Side-chain changes in a nanobody designed against molybdenum cofactor guanylyltransferase

The target is molybdenum cofactor guanylyltransferase from Comamonadaceae: MAEFSQAPAASPANTLCVVLAGGQGQRMGGVDKGLQLYQNQALVAWSLARLRAQSWGVAQHIGISANRNLEKYAALGYPVWADVRPGYDGPLQGVMASLQHANSWPVPLHYVLLVPCDTPHLPLDLALRLSSALAATPARLAAARANARTHPLACLLSLHVMPELGRYLDSGQRKVQTWMEACGVQWVDFDTPAYAANAFDNLNNLADLAARPPP

The starting nanobody, numbered sequentially along its chain, is: QVQLVESGGGLVQAGGSLRLSCAASGFTFSTSAMGWYRQAPGKEREFVAAILWSDGNTYYADSVKGRFTISRDNAKNTVYLQMNSLKPEDTAVYYCAVYQPGVVRGYLPKTYWGQGTQVTVSS

Computed backbone of the complex, before any changes:
Amino acid sequence: MAEFSQAPAASPANTLCVVLAGGQGQRMGGVDKGLQLYQNQALVAWSLARLRAQSWGVAQHIGISANRNLEKYAALGYPVWADVRPGYDGPLQGVMASLQHANSWPVPLHYVLLVPCDTPHLPLDLALRLSSALAATPARLAAARANARTHPLACLLSLHVMPELGRYLDSGQRKVQTWMEACGVQWVDFDTPAYAANAFDNLNNLADLAARPPP
Amino acid sequence: QVQLVESGGGLVQAGGSLRLSCAASGFTFSTSAMGWYRQAPGKEREFVAAILWSDGNTYYADSVKGRFTISRDNAKNTVYLQMNSLKPEDTAVYYCAVYQPGVVRGYLPKTYWGQGTQVTVSS
Repeated sequence: MAEFSQAPAASPANTLCVVLAGGQGQRMGGVDKGLQLYQNQALVAWSLARLRAQSWGVAQHIGISANRNLEKYAALGYPVWADVRPGYDGPLQGVMASLQHANSWPVPLHYVLLVPCDTPHLPLDLALRLSSALAATPARLAAARANARTHPLACLLSLHVMPELGRYLDSGQRKVQTWMEACGVQWVDFDTPAYAANAFDNLNNLADLAARPPP
Repeated sequence: QVQLVESGGGLVQAGGSLRLSCAASGFTFSTSAMGWYRQAPGKEREFVAAILWSDGNTYYADSVKGRFTISRDNAKNTVYLQMNSLKPEDTAVYYCAVYQPGVVRGYLPKTYWGQGTQVTVSS
């Protein structure tokens, strides 16, 4: 019990904040979803703005996980990394790459905060709520749930989960929620009416983007 | 290959100053972060200072804030640590470190270390 109580709470100073932009975009005809426009800005830019506006403080360490268009993502001014293993092998490859970058970061870090690139309305207290959940329990990871639907890629991970994720991936498994539940994830509820019904909406197809004219 | 060459260490009296340099080659300097760590005898290597990416954000351990300043010269591929108001507890081997993110698919993130330069602060 003493070991987990000695870790500092997650904060902007000790957390790498990552936008996950490495998906294949299969439901969008293979397009790079993070670069698709929503209200005249790339989806990834919305997610970056939400990370920078989090109520726990201004994000100090930001990166982008992406497997295509790396130069375009890098032009946003943040470090960019691809999955280590060749080919797309599920979202946990980007999660692992992000943990590996945090573990090698030039400033000592203890956590990674992950958000999807296609969820432009994420709550501004997401980081604070997830950090508080980790401080209040022995859990090493916390993730968002909204109205009984899980959003496992909106999550805060202690770097201590890295060996377990490595074994999970080495065994050939790739289901995100299965891994998180095996690690004892703390689900944190962001339910209506306290949170907007669209807070965790994603923009997964071209029809959604075409139906939302710019402001 | 990444090569890091530290210089500027030595013996100095308490209250004095030293400037460490780390000349770096073999990587894209503007997309890398660089820093300094130190290791005193019998202790684990500890973070001292870092300067991140092209925007130059800097970070310091609490024990050196206000006394040490990290900077870089992109034209010379060199990072500096200006150490002022030195104390005997600053005595350590100082290591330059380069963090190179794996932007190319198939590369792991890696931290490269220099050989270290001794700093000794006498009372």

Every structure and outcome here comes from computer prediction, and none is a laboratory measurement.

What happens when A33->I enlarges a small side chain in the binder's CDR1?

Prediction: The variant ranks far worse than the starting design. A33 rests against the target's loop residue P106, whereas with isoleucine the binder cannot be placed reliably. The space beside that proline probably fits a methyl group but not a larger, branched side chain. The starting design remains the current lead.

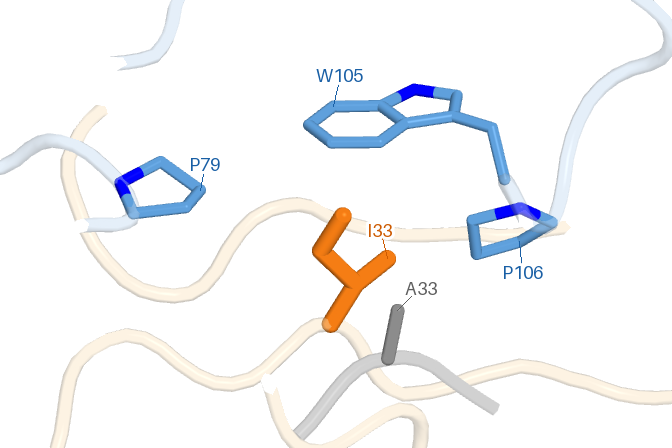
A33->I near target P79, W105 and P106, with the old side chain in gray, the new one in orange and target residues in blue. Throughout, dashed lines are the polar contacts of just the one model drawn; the description keeps to bonds found in a majority of the models.

How does the binder fare with Q100->P, V104->Q and Y107->G together in CDR3?

Prediction: Predicted affinity rises, and this variant becomes the current lead. Binder position 100 has no consistent partner before or after. V104 had none either, but Q104 makes backbone hydrogen bonds with target V80 and A82 and lies against W81 and H101. Y107 only grazed target V84, while G107 bonds to its backbone. The binder shifts, and its G102 also pairs with the backbone of target V80. CDR3 seems to settle along this target loop, though no single change can be given the credit.

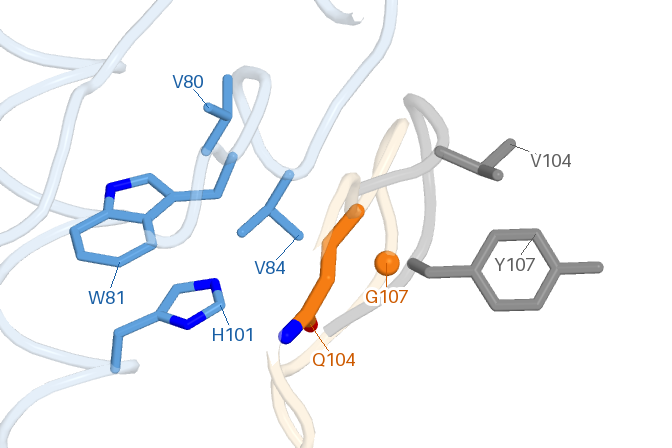
V104->Q and Y107->G with target V80, W81, V84 and H101.

What does Y99->L do in the binder's CDR3?

Prediction: The predicted effect is strongly negative. Y99 contacts target P79, H101, W105 and P106 and hydrogen-bonds to H101. Leucine keeps W105 and P106 and touches S104, but loses P79 and H101. It is still hydrophobic, so the loss may reflect a need for a broad, flat ring. Tyrosine stays.

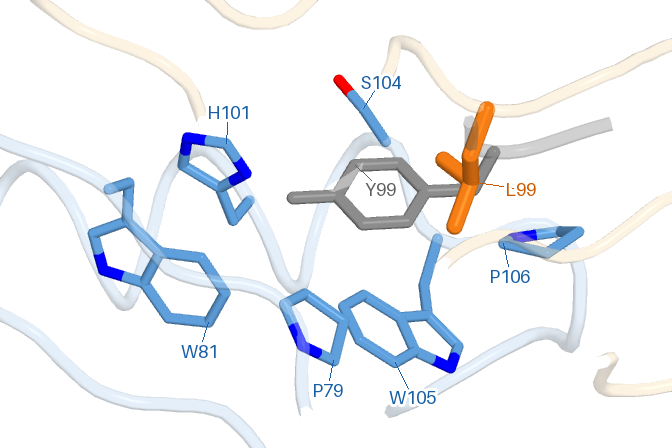
Y99->L among target P79, W81, H101, S104, W105 and P106.

What follows from adding one carbon to CDR3 with V103->I?

Prediction: This variant is expected to be a stronger binder and becomes the current lead. V103 sits against L70 and E71 on a target helix, and isoleucine keeps both while reaching A74. Covering a little more nonpolar surface may help, although contacts of the binder's Y59 and Y99 also shift.

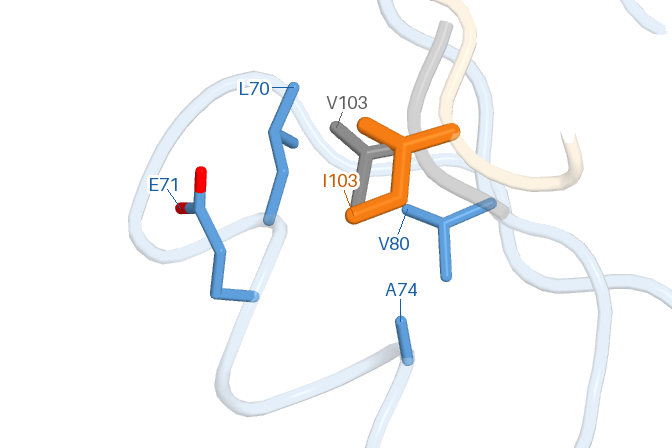
V103->I beside target L70, E71, A74 and V80.

How does an aromatic ring at the same position, I103->Y, compare?

Prediction: It ranks worse, so isoleucine is kept. Tyrosine retains target L70, E71 and A74, adds V80 and hydrogen-bonds to E71. Meanwhile the binder's neighboring Q104 loses its contact with target W81. The ring may disturb how CDR3 sits, and its extra contacts do not make a better design.

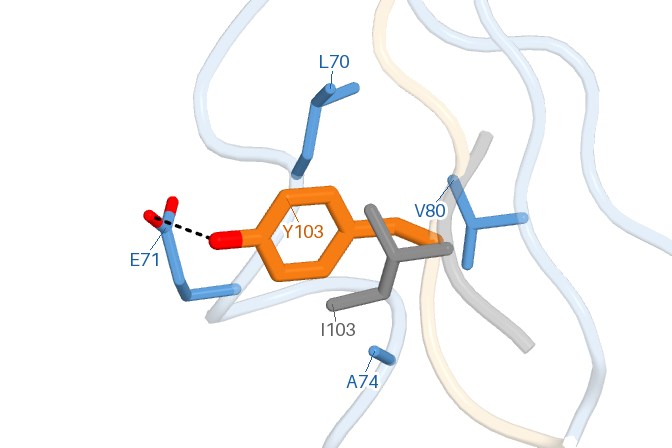
I103->Y beside target L70, E71, A74 and V80.

What is the effect of T111->L, near the end of CDR3?

Prediction: The ranking is essentially unchanged. Threonine hydrogen-bonds to the backbone of target S104. Leucine cannot do so with its side chain and leans on target P106 instead, while the binder's P109 gains a backbone hydrogen bond to S104. These exchanges appear to balance, and the current lead keeps T111.

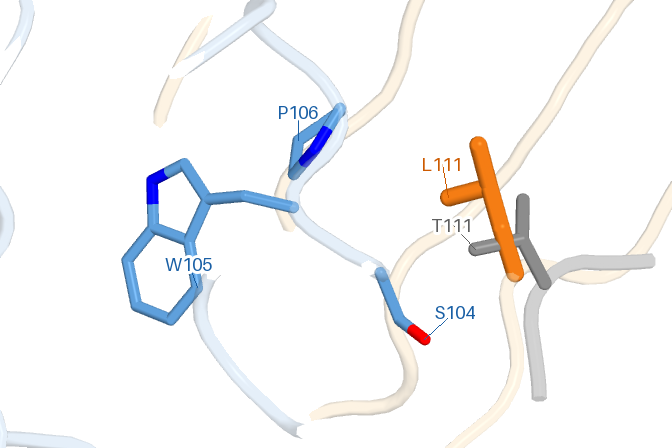
T111->L near target S104, W105 and P106.

What happens when Y99->F removes a hydroxyl group from CDR3?

Prediction: Predicted affinity rises sharply, making this the current lead. Phenylalanine gives up tyrosine's hydrogen bond to target H101 and its contacts with H101 and S104, but stays against W105 and P106. Nearby, binder W53 gains target P106, binder P100 gains target S104, and binder L108 moves from target V84 to Q100. Taken with the leucine result, this suggests that the ring is what suits this site. The hydroxyl may have cost more to bury than its hydrogen bond repaid.

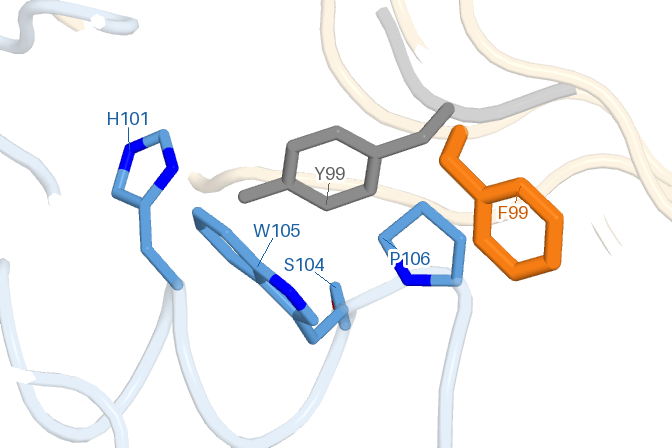
Y99->F with target H101, S104, W105 and P106.

How does Y59->W in CDR2 work alongside F99->T and P109->M in CDR3?

Prediction: The combination is strongly disfavored by the calculation and is dropped. Tryptophan keeps target H61 and V107 and rests on A13 and Q60, but lacks tyrosine's hydrogen bond to the Q60 backbone. T99 holds target P106 and loses W105. M109 trades target Q100 for P79 and W105, staying on H101 with a new backbone hydrogen bond. Losing the ring at 99 is a plausible cause, but the effects cannot be separated.

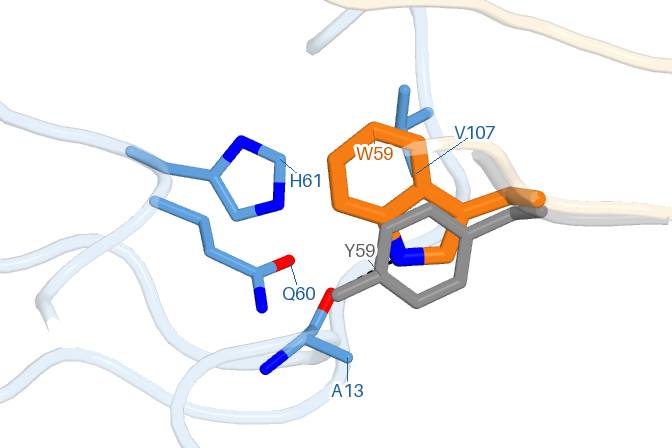
Y59->W near target A13, Q60, H61 and V107, with the old binder laid onto the new pose.

What does replacing a charge with a hydrophobic group, R105->I, do in CDR3?

Prediction: The variant is expected to be a much weaker binder. In the current lead, R105 lies along target L70 and forms a salt bridge with E71. With isoleucine, no dependable binding arrangement emerges. Arginine's long carbon chain and positive tip probably suit these adjacent nonpolar and acidic residues, so it stays.

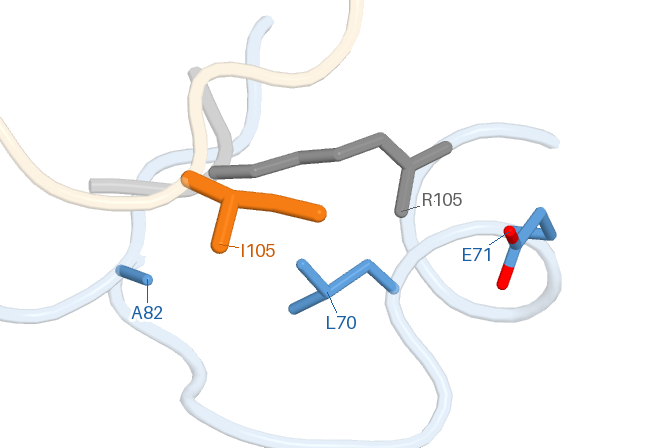
R105->I near target L70, E71 and A82.

What happens when the next CDR3 position gains a side chain through G106->L?

Prediction: Predicted affinity falls steeply, and glycine is retained. G106 only brushes target A82, D83 and V84. Leucine brushes V84 alone, and the binder's G107 loses its backbone hydrogen bond to V84. Glycine likely permits a bend or close approach that leaves its neighbor in position to bond.

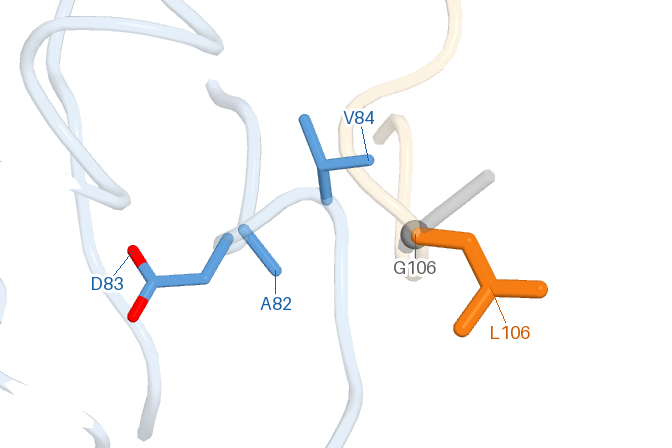
G106->L beside target A82, D83 and V84.

What is the combined result of F99->Y, G107->F and P109->D in CDR3?

Prediction: This variant ranks far worse and is set aside. In the current lead, F99 meets target W105 and P106, G107 bonds to the V84 backbone, and P109 rests on target Q100 and H101. The variant has no trustworthy placement, so new contacts cannot be read. Tyrosine at 99 is already disfavored relative to phenylalanine, and added bulk at 107 or charge at 109 may compound that.

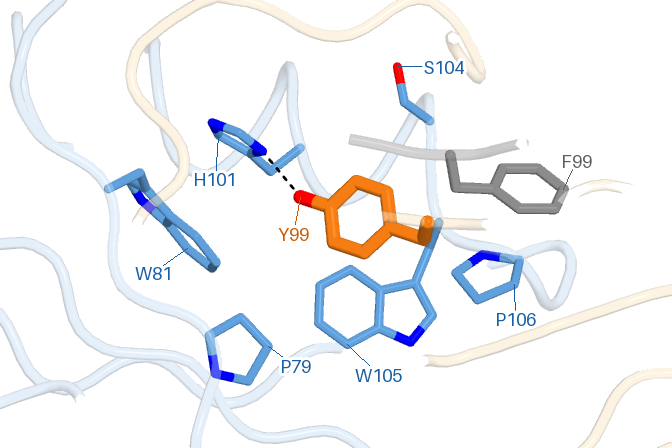
F99->Y among target P79, W81, H101, S104, W105 and P106.

What does reversing an earlier CDR3 change with I103->V do now?

Prediction: The predicted effect is about neutral, and isoleucine stays. Valine keeps target L70 but loses E71 and A74. The contacts do not explain why the extra carbon helped earlier and matters little here. Its benefit may depend on the surrounding sequence, which now includes F99.

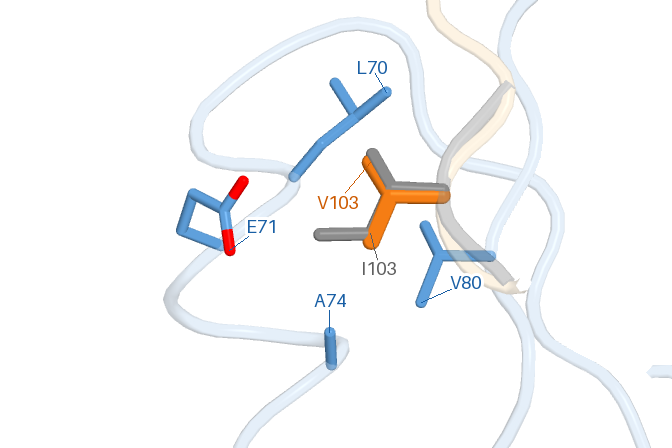
I103->V beside target L70, E71, A74 and V80.

How do F99->Y, I103->T and Q104->E act together in CDR3?

Prediction: The calculation strongly disfavors them, and none is adopted. The binder can no longer be positioned with confidence. Besides restoring the hydroxyl at 99, the variant puts a polar group where I103 meets target L70 and A74, and a negative charge where Q104 meets target W81 and H101. Burying such groups can be costly, but their individual shares are unknown.

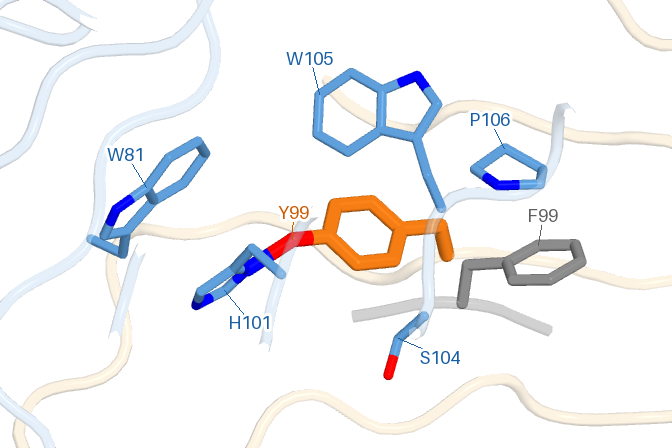
F99->Y with target W81, H101, S104, W105 and P106.

What does P109->E do on its own in CDR3?

Prediction: Predicted affinity falls by a large margin. Proline sits against Q100 and H101 on a target helix, while glutamate finds no lasting partner. A new contact between binder A33 and target P106 does not compensate. Proline probably supplies both a compact nonpolar surface and a restrained backbone, and it is kept.

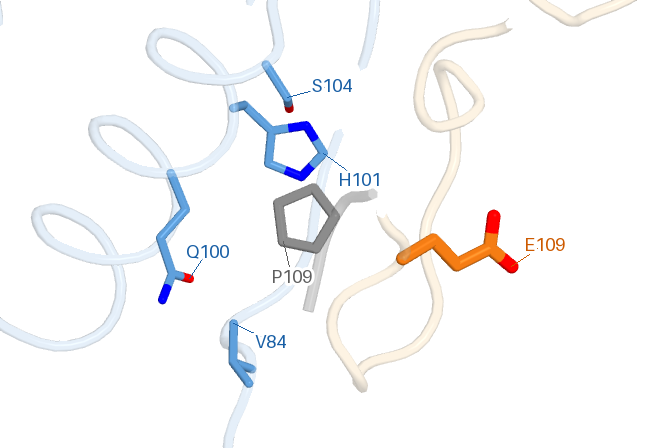
P109->E near target V84, Q100, H101 and S104.

What comes of combining P100->V, K110->E and T111->R in CDR3?

Prediction: A much weaker binder is expected, so the current lead stands. Binder P100 rests on target S104, which K110 and T111 only skim. With these changes, the modelled complex is too uncertain to assign contacts. Lost proline rigidity or rearranged charges could be responsible.

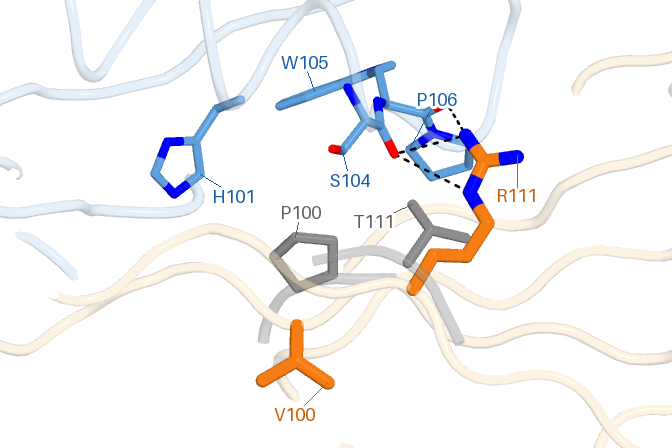
T111->R and P100->V near target H101, S104, W105 and P106.

How does the binder respond to K110->S alone in CDR3?

Prediction: It ranks far worse, and lysine stays. K110 has only a marginal contact with target S104, and serine has no persistent one. So small a difference does not explain the outcome. Lysine might matter through its charge or through the shape of CDR3.

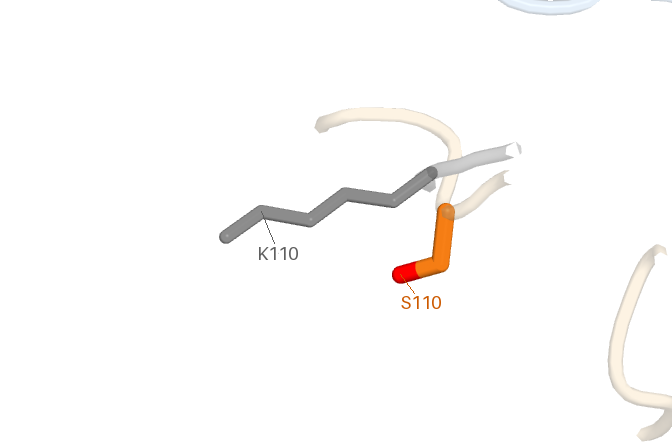
K110->S, with the old binder laid onto the new pose and no target residue close enough to draw.

What happens with F99->M, Q104->V and P109->Y together in CDR3?

Prediction: The predicted effect is strongly negative, and the variant is not kept. M99 touches target P106 but loses W105. V104 preserves glutamine's contacts, including the backbone bonds to target V80 and A82, so those bonds do not require glutamine. Y109 keeps target H101 and exchanges Q100 for P79 and W81, while binder G107 bonds to H101 instead of V84. The changes at 99 and 109 look the likelier causes, though neither is isolated.

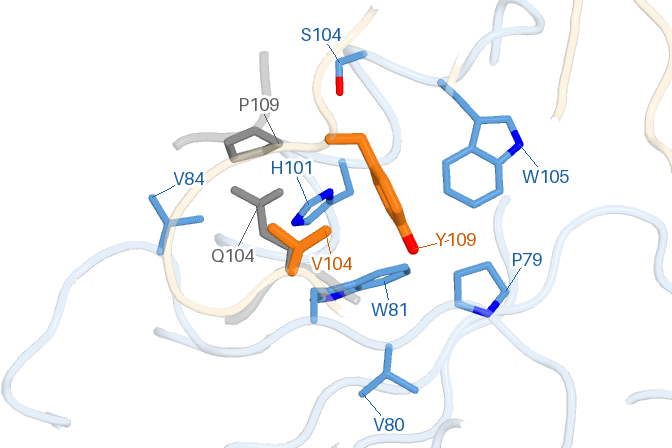
Q104->V and P109->Y among target P79, V80, W81, V84, H101, S104 and W105.

The best design overall carries Y99->F, Q100->P, V103->I, V104->Q and Y107->G. It ranks far better than the start, and its interface is predicted with confidence.

Its sequence is: QVQLVESGGGLVQAGGSLRLSCAASGFTFSTSAMGWYRQAPGKEREFVAAILWSDGNTYYADSVKGRFTISRDNAKNTVYLQMNSLKPEDTAVYYCAVFPPGIQRGGLPKTYWGQGTQVTVSS

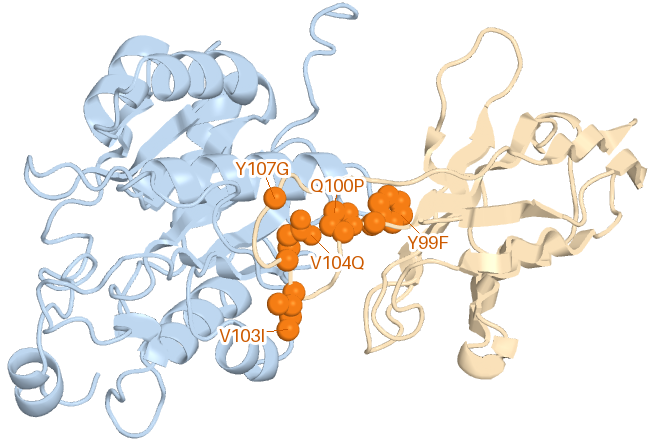
The whole final complex, with the target in pale blue, the binder in pale orange and side chains that differ from the start as orange spheres.

For this target, the predictions favor a largely nonpolar cradle around the loop from W105 to P108. Binder F47, A50, L52, W53, Y59 and F99 form it, with Y37 hydrogen-bonding to the backbone of target P106. Phenylalanine is clearly preferred to tyrosine or leucine at binder position 99, and a small alanine to isoleucine at 33.

They also favor a CDR3 whose backbone pairs with target V80, A82 and V84, through binder G102, Q104 and G107, with glycine at 106. Against the target's L70 and E71, the preferred binder residues are a modest aliphatic one at 103, isoleucine or valine, and a long, positive arginine at 105. Proline at 109 suits target Q100 and H101. Lysine at 110 is favored for unclear reasons, while 111 accepts threonine or leucine.

The calculations argue against bulk at binder positions 33, 103 and 106, against losing the ring at 99 or the arginine at 105, and against an acidic side chain at 109. They also caution against choosing a side chain merely because it adds a contact or a hydrogen bond.